Target, 2-amino-4-hydroxy-6-hydroxymethyldihydropteridine pyrophosphokinase from Acidobacteriota: MPKAAIALGSNLGDRQEHLSQAIQQLSTFGQVLAVSTFRDTAPVGYLDQPHFLNGACLLETGLTPLILLREMLEIERKMGRNRAIVPQKGPRVLDLDLLLYDDLVLHEHGLTLPHPAMHERLFVLEPLAEIAPEWVHPVLHSTIAELRDSLS

Starting nanobody binder, numbered sequentially: QVQLQESGGGLVQAGGSLRLSCAVSGSLSSDSIMDWYRQAPGKQRELVASLFPGGITYYADSVKGRFTITRDNAKNTVYLQMNSLKPEDTAVYYCHAIDLAGHHRRDPSYYWGQGTQVTVSS

Predicted complex (target, then binder):
């Protein structure tokens, strides 16, 4: 069964509840193997918004990467239900990012794996290193723990 | 600035066919996912079909083998061909787009059309 690493974020409303609900919905597509602690982080880029709560989880799933992406996008849509026209830069009920899928390297159909920015983002690498420190990034050939340490 | 406009809905007898069109005005990136959703009275809006960049498709189980999503890039139009229609397919159908450009951030852009009514009589 393939194993996926997923980053989660929220900076709107009950952030803890939103991340917990997202993980519950992800569990309908497989087995959640691990969930990191959640960390309060300052916004990056657009500073006029609330702090994020960020975390990561590992999901064992039979879904292909594209189908998993589509289901993750649907979770985000459902969680943001009352924001049919979403501000481009505003607060987010839920952000989900597909980071890794086994050791697969792909760039097709709107999906890039490994996630093209994960190695630059401490708010991704810290929670991921908590639950998968030894996972090797298949392009950079470094462990998640090593990538986190390079930014610390 | 991106607008989605559906057309092609109407009344059709069970077993019939309709083709919905979604005209896209403005620019979506080449990394956009195009979707059709539907919402029956009293039901939540549900995903019916998706077209990923490069032509990979997804269909809800309830419509597999009967519905086909396609895109004509020259006309900047997305279609939903609906065959073997059933009364259960009666709904407002919405065109939807997710623009995945902007990997620099976590900012997919989401666009909705206004919807077009499909009514399938028994």
């Amino acid at each position: 069964m393939p194993k996926a690493a997923i980053a989660l974020g929220s900076n709107l409303g009950d952030r803890q509840e939103h991340l917990s609900q997202a993980i519950q919905q992800l569990s309908t597509f497989g087995q959640v193997l691990a969930v990191s602690t959640f960390r309060d982080t300052a916004p990056v880029g657009y500073l006029d918004q609330p702090h994020f709560l960020n975390g990561a989880c590992l999901l064992e799933t039979g879904l292909t990467p594209l189908i998993l992406l589509r289901e993750m996008l649907e979770i985000e849509r459902k969680m943001g239900r009352n924001r049919a026209i979403v501000p481009q830069k505003g607060p987010r009920v839920l952000d989900l990012d597909l980071l890794l899928y086994d050791d697969l390297v792909l760039h097709e159909h709107g999906l890039t794996l490994p996630h093209p920015a994960m190695h630059e983002r401490l708010f991704v690498l810290e929670p991921l290193a908590e639950i998968a420190p030894e996972w090797v990034h298949p392009v950079l050939h470094s462990t998640i723990a090593e990538l986190r340490d390079s930014l610390s | 600035q991106v607008q989605l406009q559906e057309s092609g809905g109407g009344l059709v007898q069970a077993g019939g066919s309709l083709r919905l069109s979604c005209a896209v005005s403005g620019s979506l990136s080449s990394d956009s996912i195009m979707d059709w959703y539907r919402q029956a009275p009293g039901k939540q809006r549900e995903l019916v079909a998706s077209l990923f960049p490069g032509g990979i498709t997804y269909y809800a189980d309830s419509v597999k083998g009967r519905f086909t999503i396609t895109r004509d890039n020259a006309k900047n139009t997305v279609y939903l061909q609906m065959n073997s229609l059933k009364p259960e397919d009666t709904a407002v159908y919405y065109c939807h787009a997710i623009d995945l450009a902007g990997h620099h951030r976590r900012d997919p852009s989401y666009y909705w059309g206004q919807g077009t009514q499909v009514t399938v009589s028994s």

All structures and changes in binding here come from prediction, not measurement.

What do Gly102Ala and His104Arg, both in CDR3, do to the starting binder?

Prediction: They boost binding greatly. Binder His104 only grazes target Arg121, whereas Arg104 hydrogen-bonds to the target's Gly110 backbone, rests against Pro116 and bonds to Arg121 through its own backbone. The pose shifts: binder His103 gains target Leu73 and Glu76, while binder Asp107 loses its salt bridge to target Arg92. Arginine's reach probably helps, though Ala102, without a steady contact, may shape the loop. This mutant becomes the template, the best design so far, on which mutants are built and judged until one surpasses it.

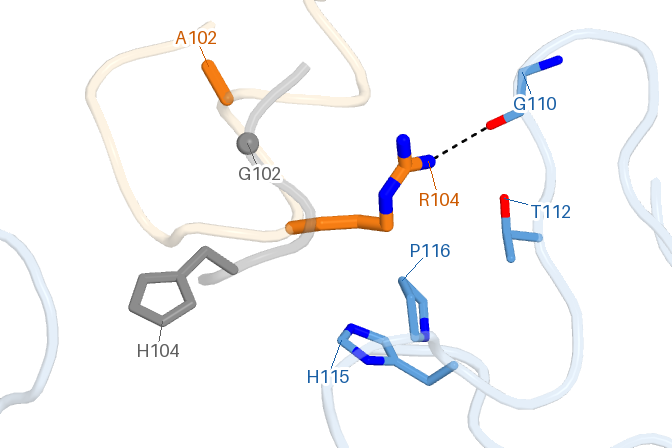
His104Arg and Gly102Ala, with old side chains gray, new ones orange and target Gly110, Thr112, His115 and Pro116 blue. Each close-up shows one of several predicted models, with close polar atoms joined by dashes; the discussion ignores those that don't recur across predictions.

How does the template respond to Gly54Asn in CDR2 with Leu100Phe in CDR3?

Prediction: The effect is strongly negative. In the template, binder Gly54 brushes target His109 and binder Leu100 lies against target Gly110. The mutant cannot be placed reliably, so crowding of this target loop by larger side chains is only a guess.

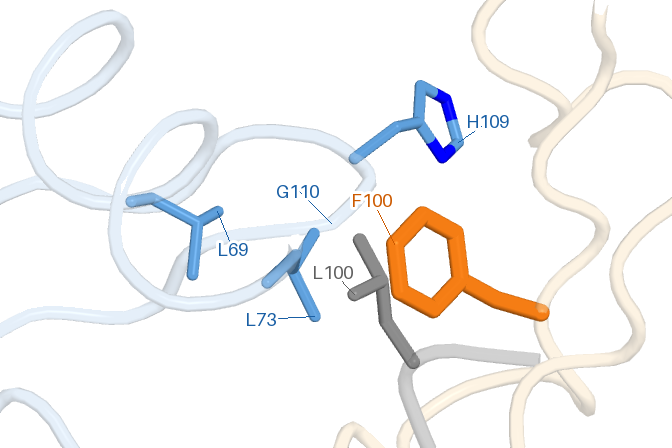
Leu100Phe beside target Leu69, Leu73, His109 and Gly110.

What if Gly54Asn is paired with Ser50Asn, also in CDR2?

Prediction: Binding diminishes sharply. Binder Ser50 and Gly54 lightly touch target Arg70 and His109, respectively. These spots may suit small residues, but no trustworthy pose emerges to show what the asparagines do.

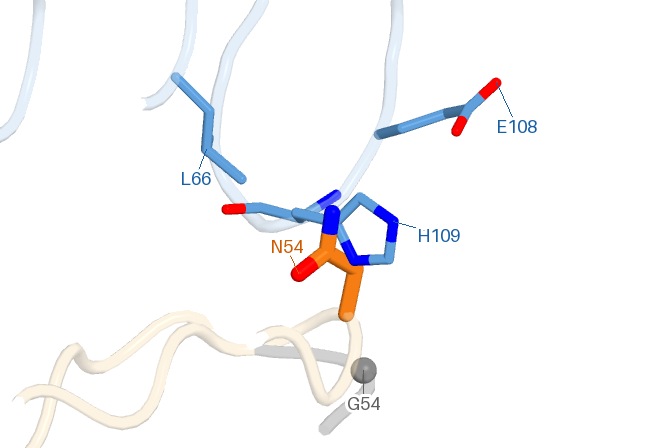
Gly54Asn overlaid on the template's pose, near target Leu66, Glu108 and His109.

How does Ser50Asn fare alongside another CDR2 substitution, Pro53Ala?

Prediction: The pair greatly diminishes binding. Binder Pro53 nestles against target His109 and Gly110, and its backbone hydrogen-bonds to that histidine. Alanine may loosen this turn, although the mutant's pose is uncertain and Asn50 could also be responsible.

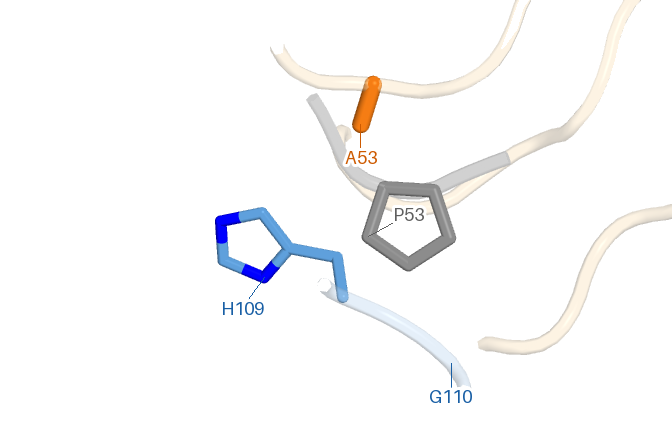
Pro53Ala with target His109 and Gly110.

What follows from Asp35Ile in CDR1 and Tyr111Phe in CDR3?

Prediction: The effect on binding is large and negative. Binder Asp35 forms a salt bridge with target Arg70, whereas binder Tyr111 merely skims target Gln88. Isoleucine cannot pair with a charge, making it the likelier cause, but the mutant has no dependable pose.

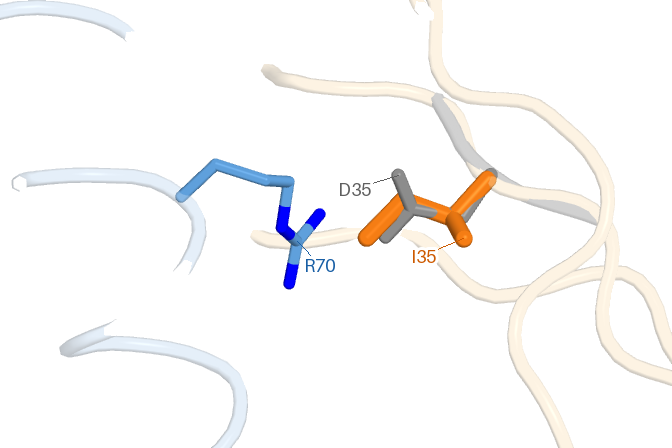
Asp35Ile overlaid on the template's pose, beside target Arg70.

What happens when Gly54Asn accompanies Arg104Pro in CDR3?

Prediction: Binding is much diminished. Binder Asn54 sits more fully against target His109 than glycine does, but Pro104 keeps none of arginine's contacts with target Gly110, Pro116 and Arg121. In the shifted pose, binder Tyr58 gains a hydrogen bond to target Glu71, while binder Asp31 and Pro53 leave Gly110 and Pro53 loses its bond to His109. The losses around this target loop plausibly outweigh the gains.

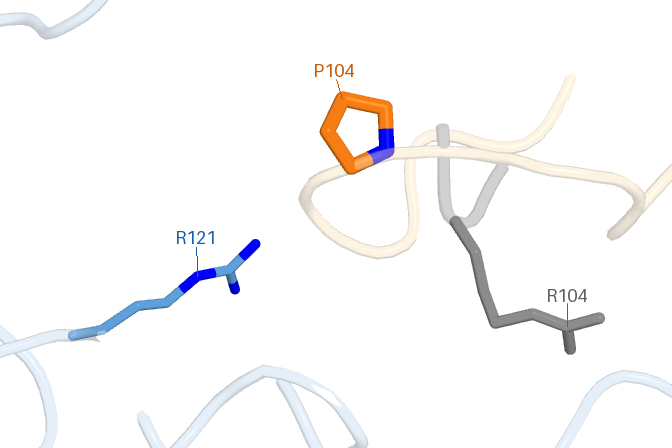
Arg104Pro near target Arg121, with the template overlaid on the new pose.

How do Asp31Asn in CDR1 and Asp107Trp in CDR3 affect binding?

Prediction: Their effect is strongly negative. Binder Asp31 leans on target Gly110, and the backbone of binder Asp107 hydrogen-bonds to target Arg92. Removing two negative charges and adding bulk may suit this arginine-rich site poorly, though the mutant's placement is unresolved.

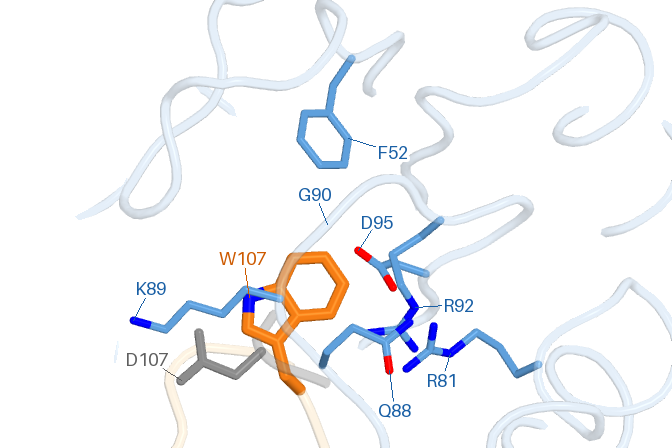
Asp107Trp among target residues including Gln88, Lys89, Arg92 and Asp95.

What comes of Ile33Trp and Asp35Trp together in CDR1?

Prediction: They diminish binding severely. Binder Ile33 grazes target Arg70 and Leu73, beside the salt bridge from binder Asp35 to Arg70. No reliable pose is found, but two tryptophans remove that charge pairing and may crowd the target helix.

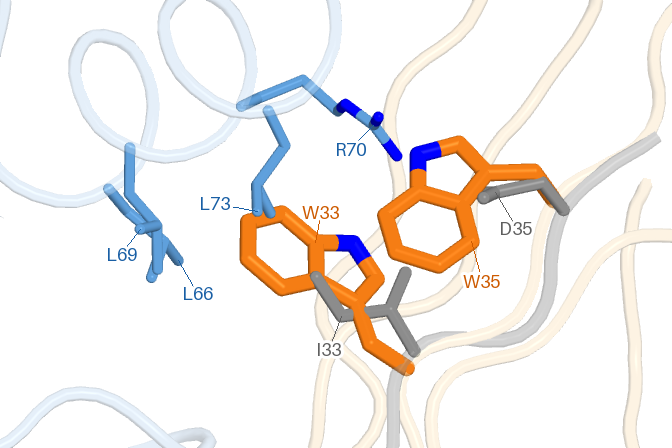
Ile33Trp and Asp35Trp overlaid on the template's pose, with target Leu66, Leu69, Arg70 and Leu73.

What about Ile33Ala in CDR1 with Tyr58Asn in CDR2?

Prediction: A large negative effect results. Binder Tyr58 lies against target Ile67, and binder Ile33 just reaches the same helix. The smaller replacements probably give up nonpolar contact, although the mutant's arrangement is too uncertain to confirm this.

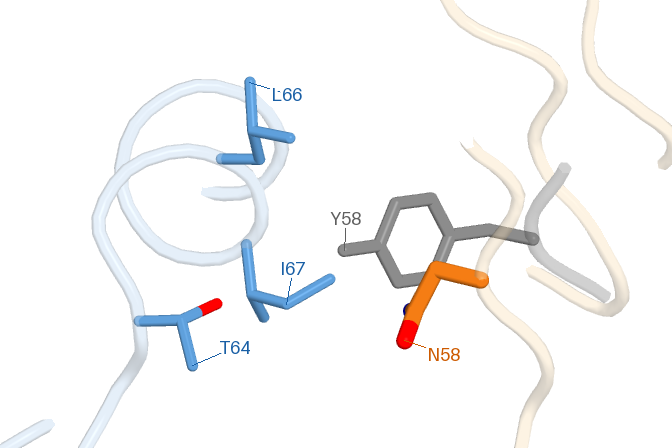
Tyr58Asn near target Thr64, Leu66 and Ile67.

Do Ser50Asp and Pro53Gly in CDR2 change binding?

Prediction: They diminish it greatly. Like serine, binder Asp50 only brushes target Arg70; it also grazes target Arg77 but forms no salt bridge. Binder Gly53 loses proline's packing and backbone hydrogen bond, scarcely reaching target His109. Binder Arg104 gains contact with target His115, apparently too little to compensate.

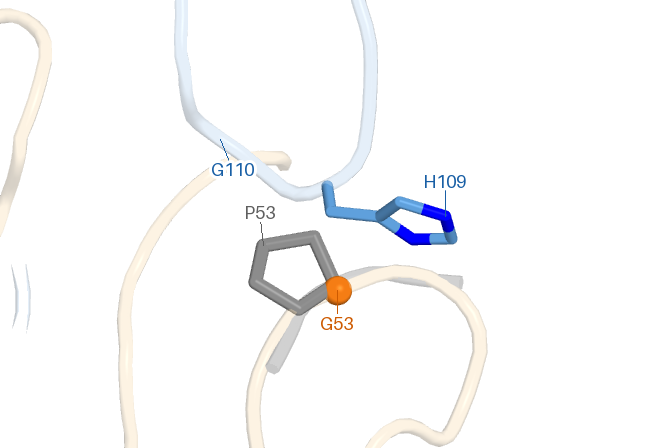
Pro53Gly beside target His109 and Gly110.

Where do Phe52Tyr in CDR2 and Asp107Lys in CDR3 lead?

Prediction: The effect is heavily negative. Binder Tyr52 keeps phenylalanine's contacts with target Leu66 and Arg70 and adds Ile67. Binder Lys107 trades a backbone bond to target Arg92 for salt bridges to Glu76 and Asp97 and a bond to the Leu96 backbone. The pose shifts, however, and although binder Asp31 and Ile98 gain contacts, Pro53 loses its bond to target His109 and its packing against Gly110. Keeping that turn seated may matter more than adding contacts.

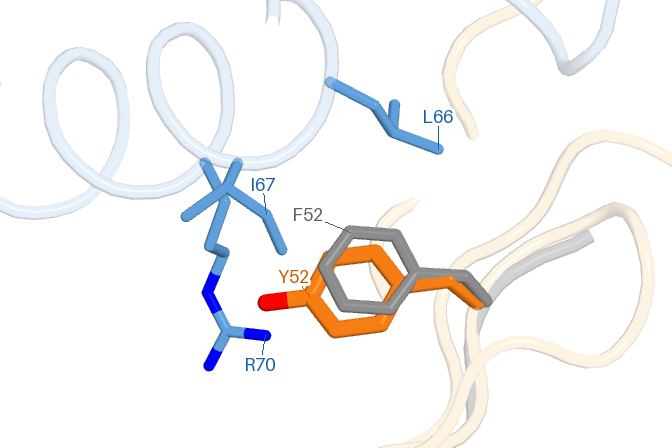
Phe52Tyr with target Leu66, Ile67 and Arg70, the template overlaid on the new pose.

What is the effect of Arg104Gly and Tyr111Met in CDR3?

Prediction: It is strongly negative. Neither new residue holds a steady contact, so arginine's links to target Gly110, Pro116 and Arg121 vanish, along with tyrosine's light touch on Gln88. Binder Pro53 also leaves Gly110, and binder Arg106 loses its salt bridge to target Asp97, though it escapes the like charge of Arg121. Losing Arg104 seems the main cost, as it may be with proline there.

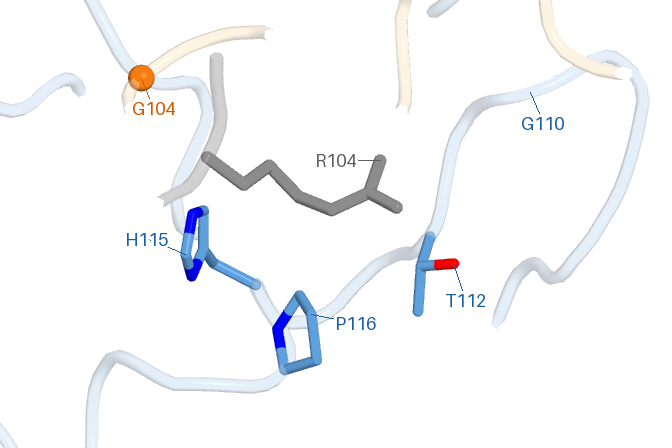
Arg104Gly with target Gly110, Thr112, His115 and Pro116.

How does a mutant with Asp31Gln in CDR1 and Ile98Pro in CDR3 compare?

Prediction: Its binding is far diminished. Binder Asp31 and Ile98 rest against target Gly110 and Leu73, respectively. Proline could distort the base of CDR3, but without a credible pose the contacts cannot settle the cause.

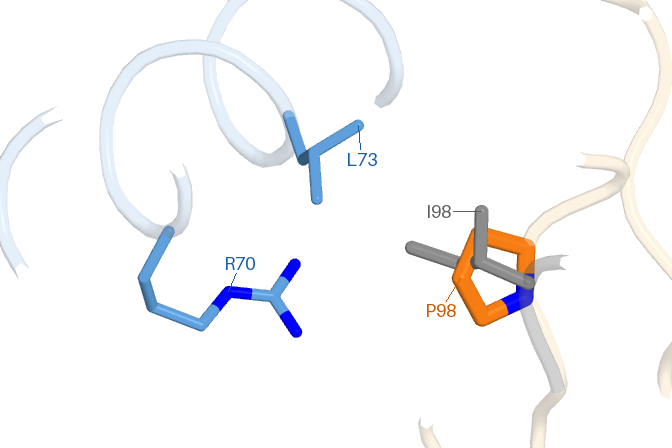
Ile98Pro overlaid on the template's pose, near target Arg70 and Leu73.

What do Ser32Leu in CDR1 and Ser109His in CDR3 bring?

Prediction: They boost binding. Binder Ser109 hardly reaches target Arg92, whereas the longer histidine hydrogen-bonds to it. Binder His103 and Tyr110 also gain bonds to the backbones of target Leu96 and Leu73, respectively. Binder position 32 has no steady contact before or after, so histidine is the more apparent contributor, though it is not tested alone. This mutant becomes the template.

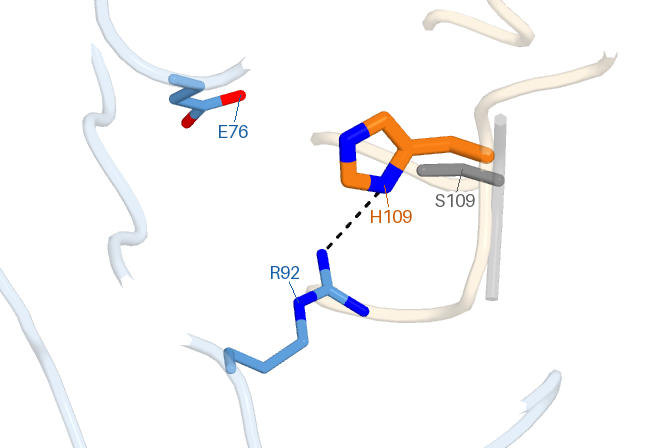
Binder Ser109His with target Glu76 and Arg92.

How does this template take Gly54Ser in CDR2 and Leu100His in CDR3?

Prediction: Binding diminishes steeply. Binder Gly54 skims target His109, and binder Leu100 now sits against target Leu69 and Gly110. The mutant's pose is unreliable. Histidine, like phenylalanine, may fit leucine's space poorly, but both come with a substitution at Gly54. The template stays.

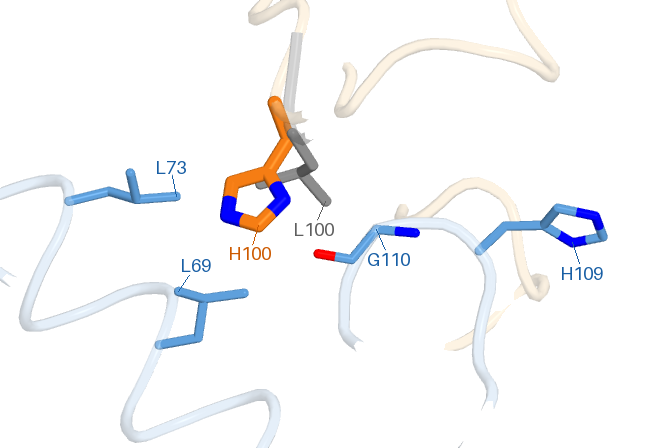
Leu100His beside target Leu69, Leu73, His109 and Gly110.

What results from Pro108Leu and Tyr110Glu in CDR3?

Prediction: The effect is positive. Binder Leu108 keeps proline's contact with target Gln88 but not Lys89. Binder Glu110 gives up tyrosine's hydrogen bonds to target Glu76 and the Leu73 backbone, and only brushes Arg77. These contacts do not explain the gain; a freer loop or attraction to nearby arginines might. Both substitutions are kept.

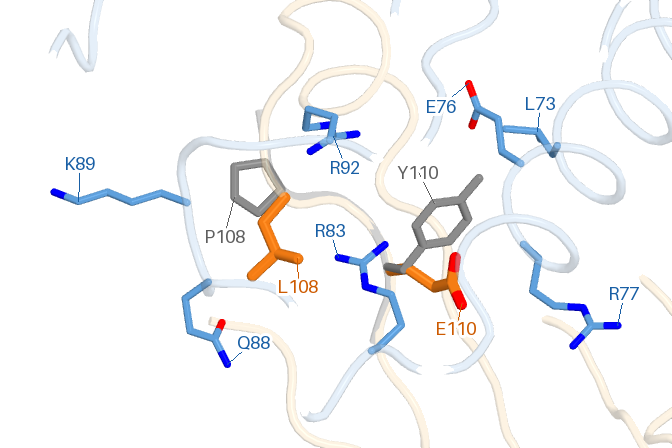
Pro108Leu and Tyr110Glu among target residues including Leu73, Glu76, Arg77, Gln88 and Lys89.

The best design overall carries Ser32Leu, Gly102Ala, His104Arg, Pro108Leu, Ser109His and Tyr110Glu, which together are predicted to boost binding greatly over the start.

Its sequence: QVQLQESGGGLVQAGGSLRLSCAVSGSLSSDLIMDWYRQAPGKQRELVASLFPGGITYYADSVKGRFTITRDNAKNTVYLQMNSLKPEDTAVYYCHAIDLAAHRRRDLHEYWGQGTQVTVSS

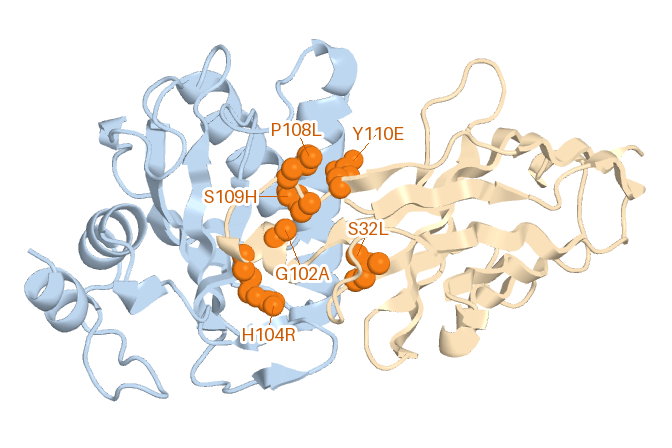
The final complex, with the target pale blue, the binder pale orange and side chains that differ from the start as orange spheres.

The predictions favor a binder that covers the target helix from Leu66 to Arg77 with nonpolar and aromatic side chains: Tyr37, Leu47, Phe52, Ile56, Tyr58, Ile98 and Trp112. The helix's charges get polar partners, with binder Asp35 and Ser50 meeting target Arg70, binder Tyr37 meeting Glu74, and binder His103 meeting Glu76.

At the target's His109 and Gly110, they favor binder Pro53, Leu100 and a long hydrogen-bond donor, Arg104. Further along CDR3, positive Arg106 pairs with target Asp95 and Asp97, while binder His109 and the Asp107 backbone hydrogen-bond to target Arg92.

They disfavor mutants that remove the binder's Asp35 charge, replace Arg104, unseat Pro53, enlarge Gly54 or put a ring at position 100. Because every substitution is tested in a pair, these preferences for individual positions remain inferences.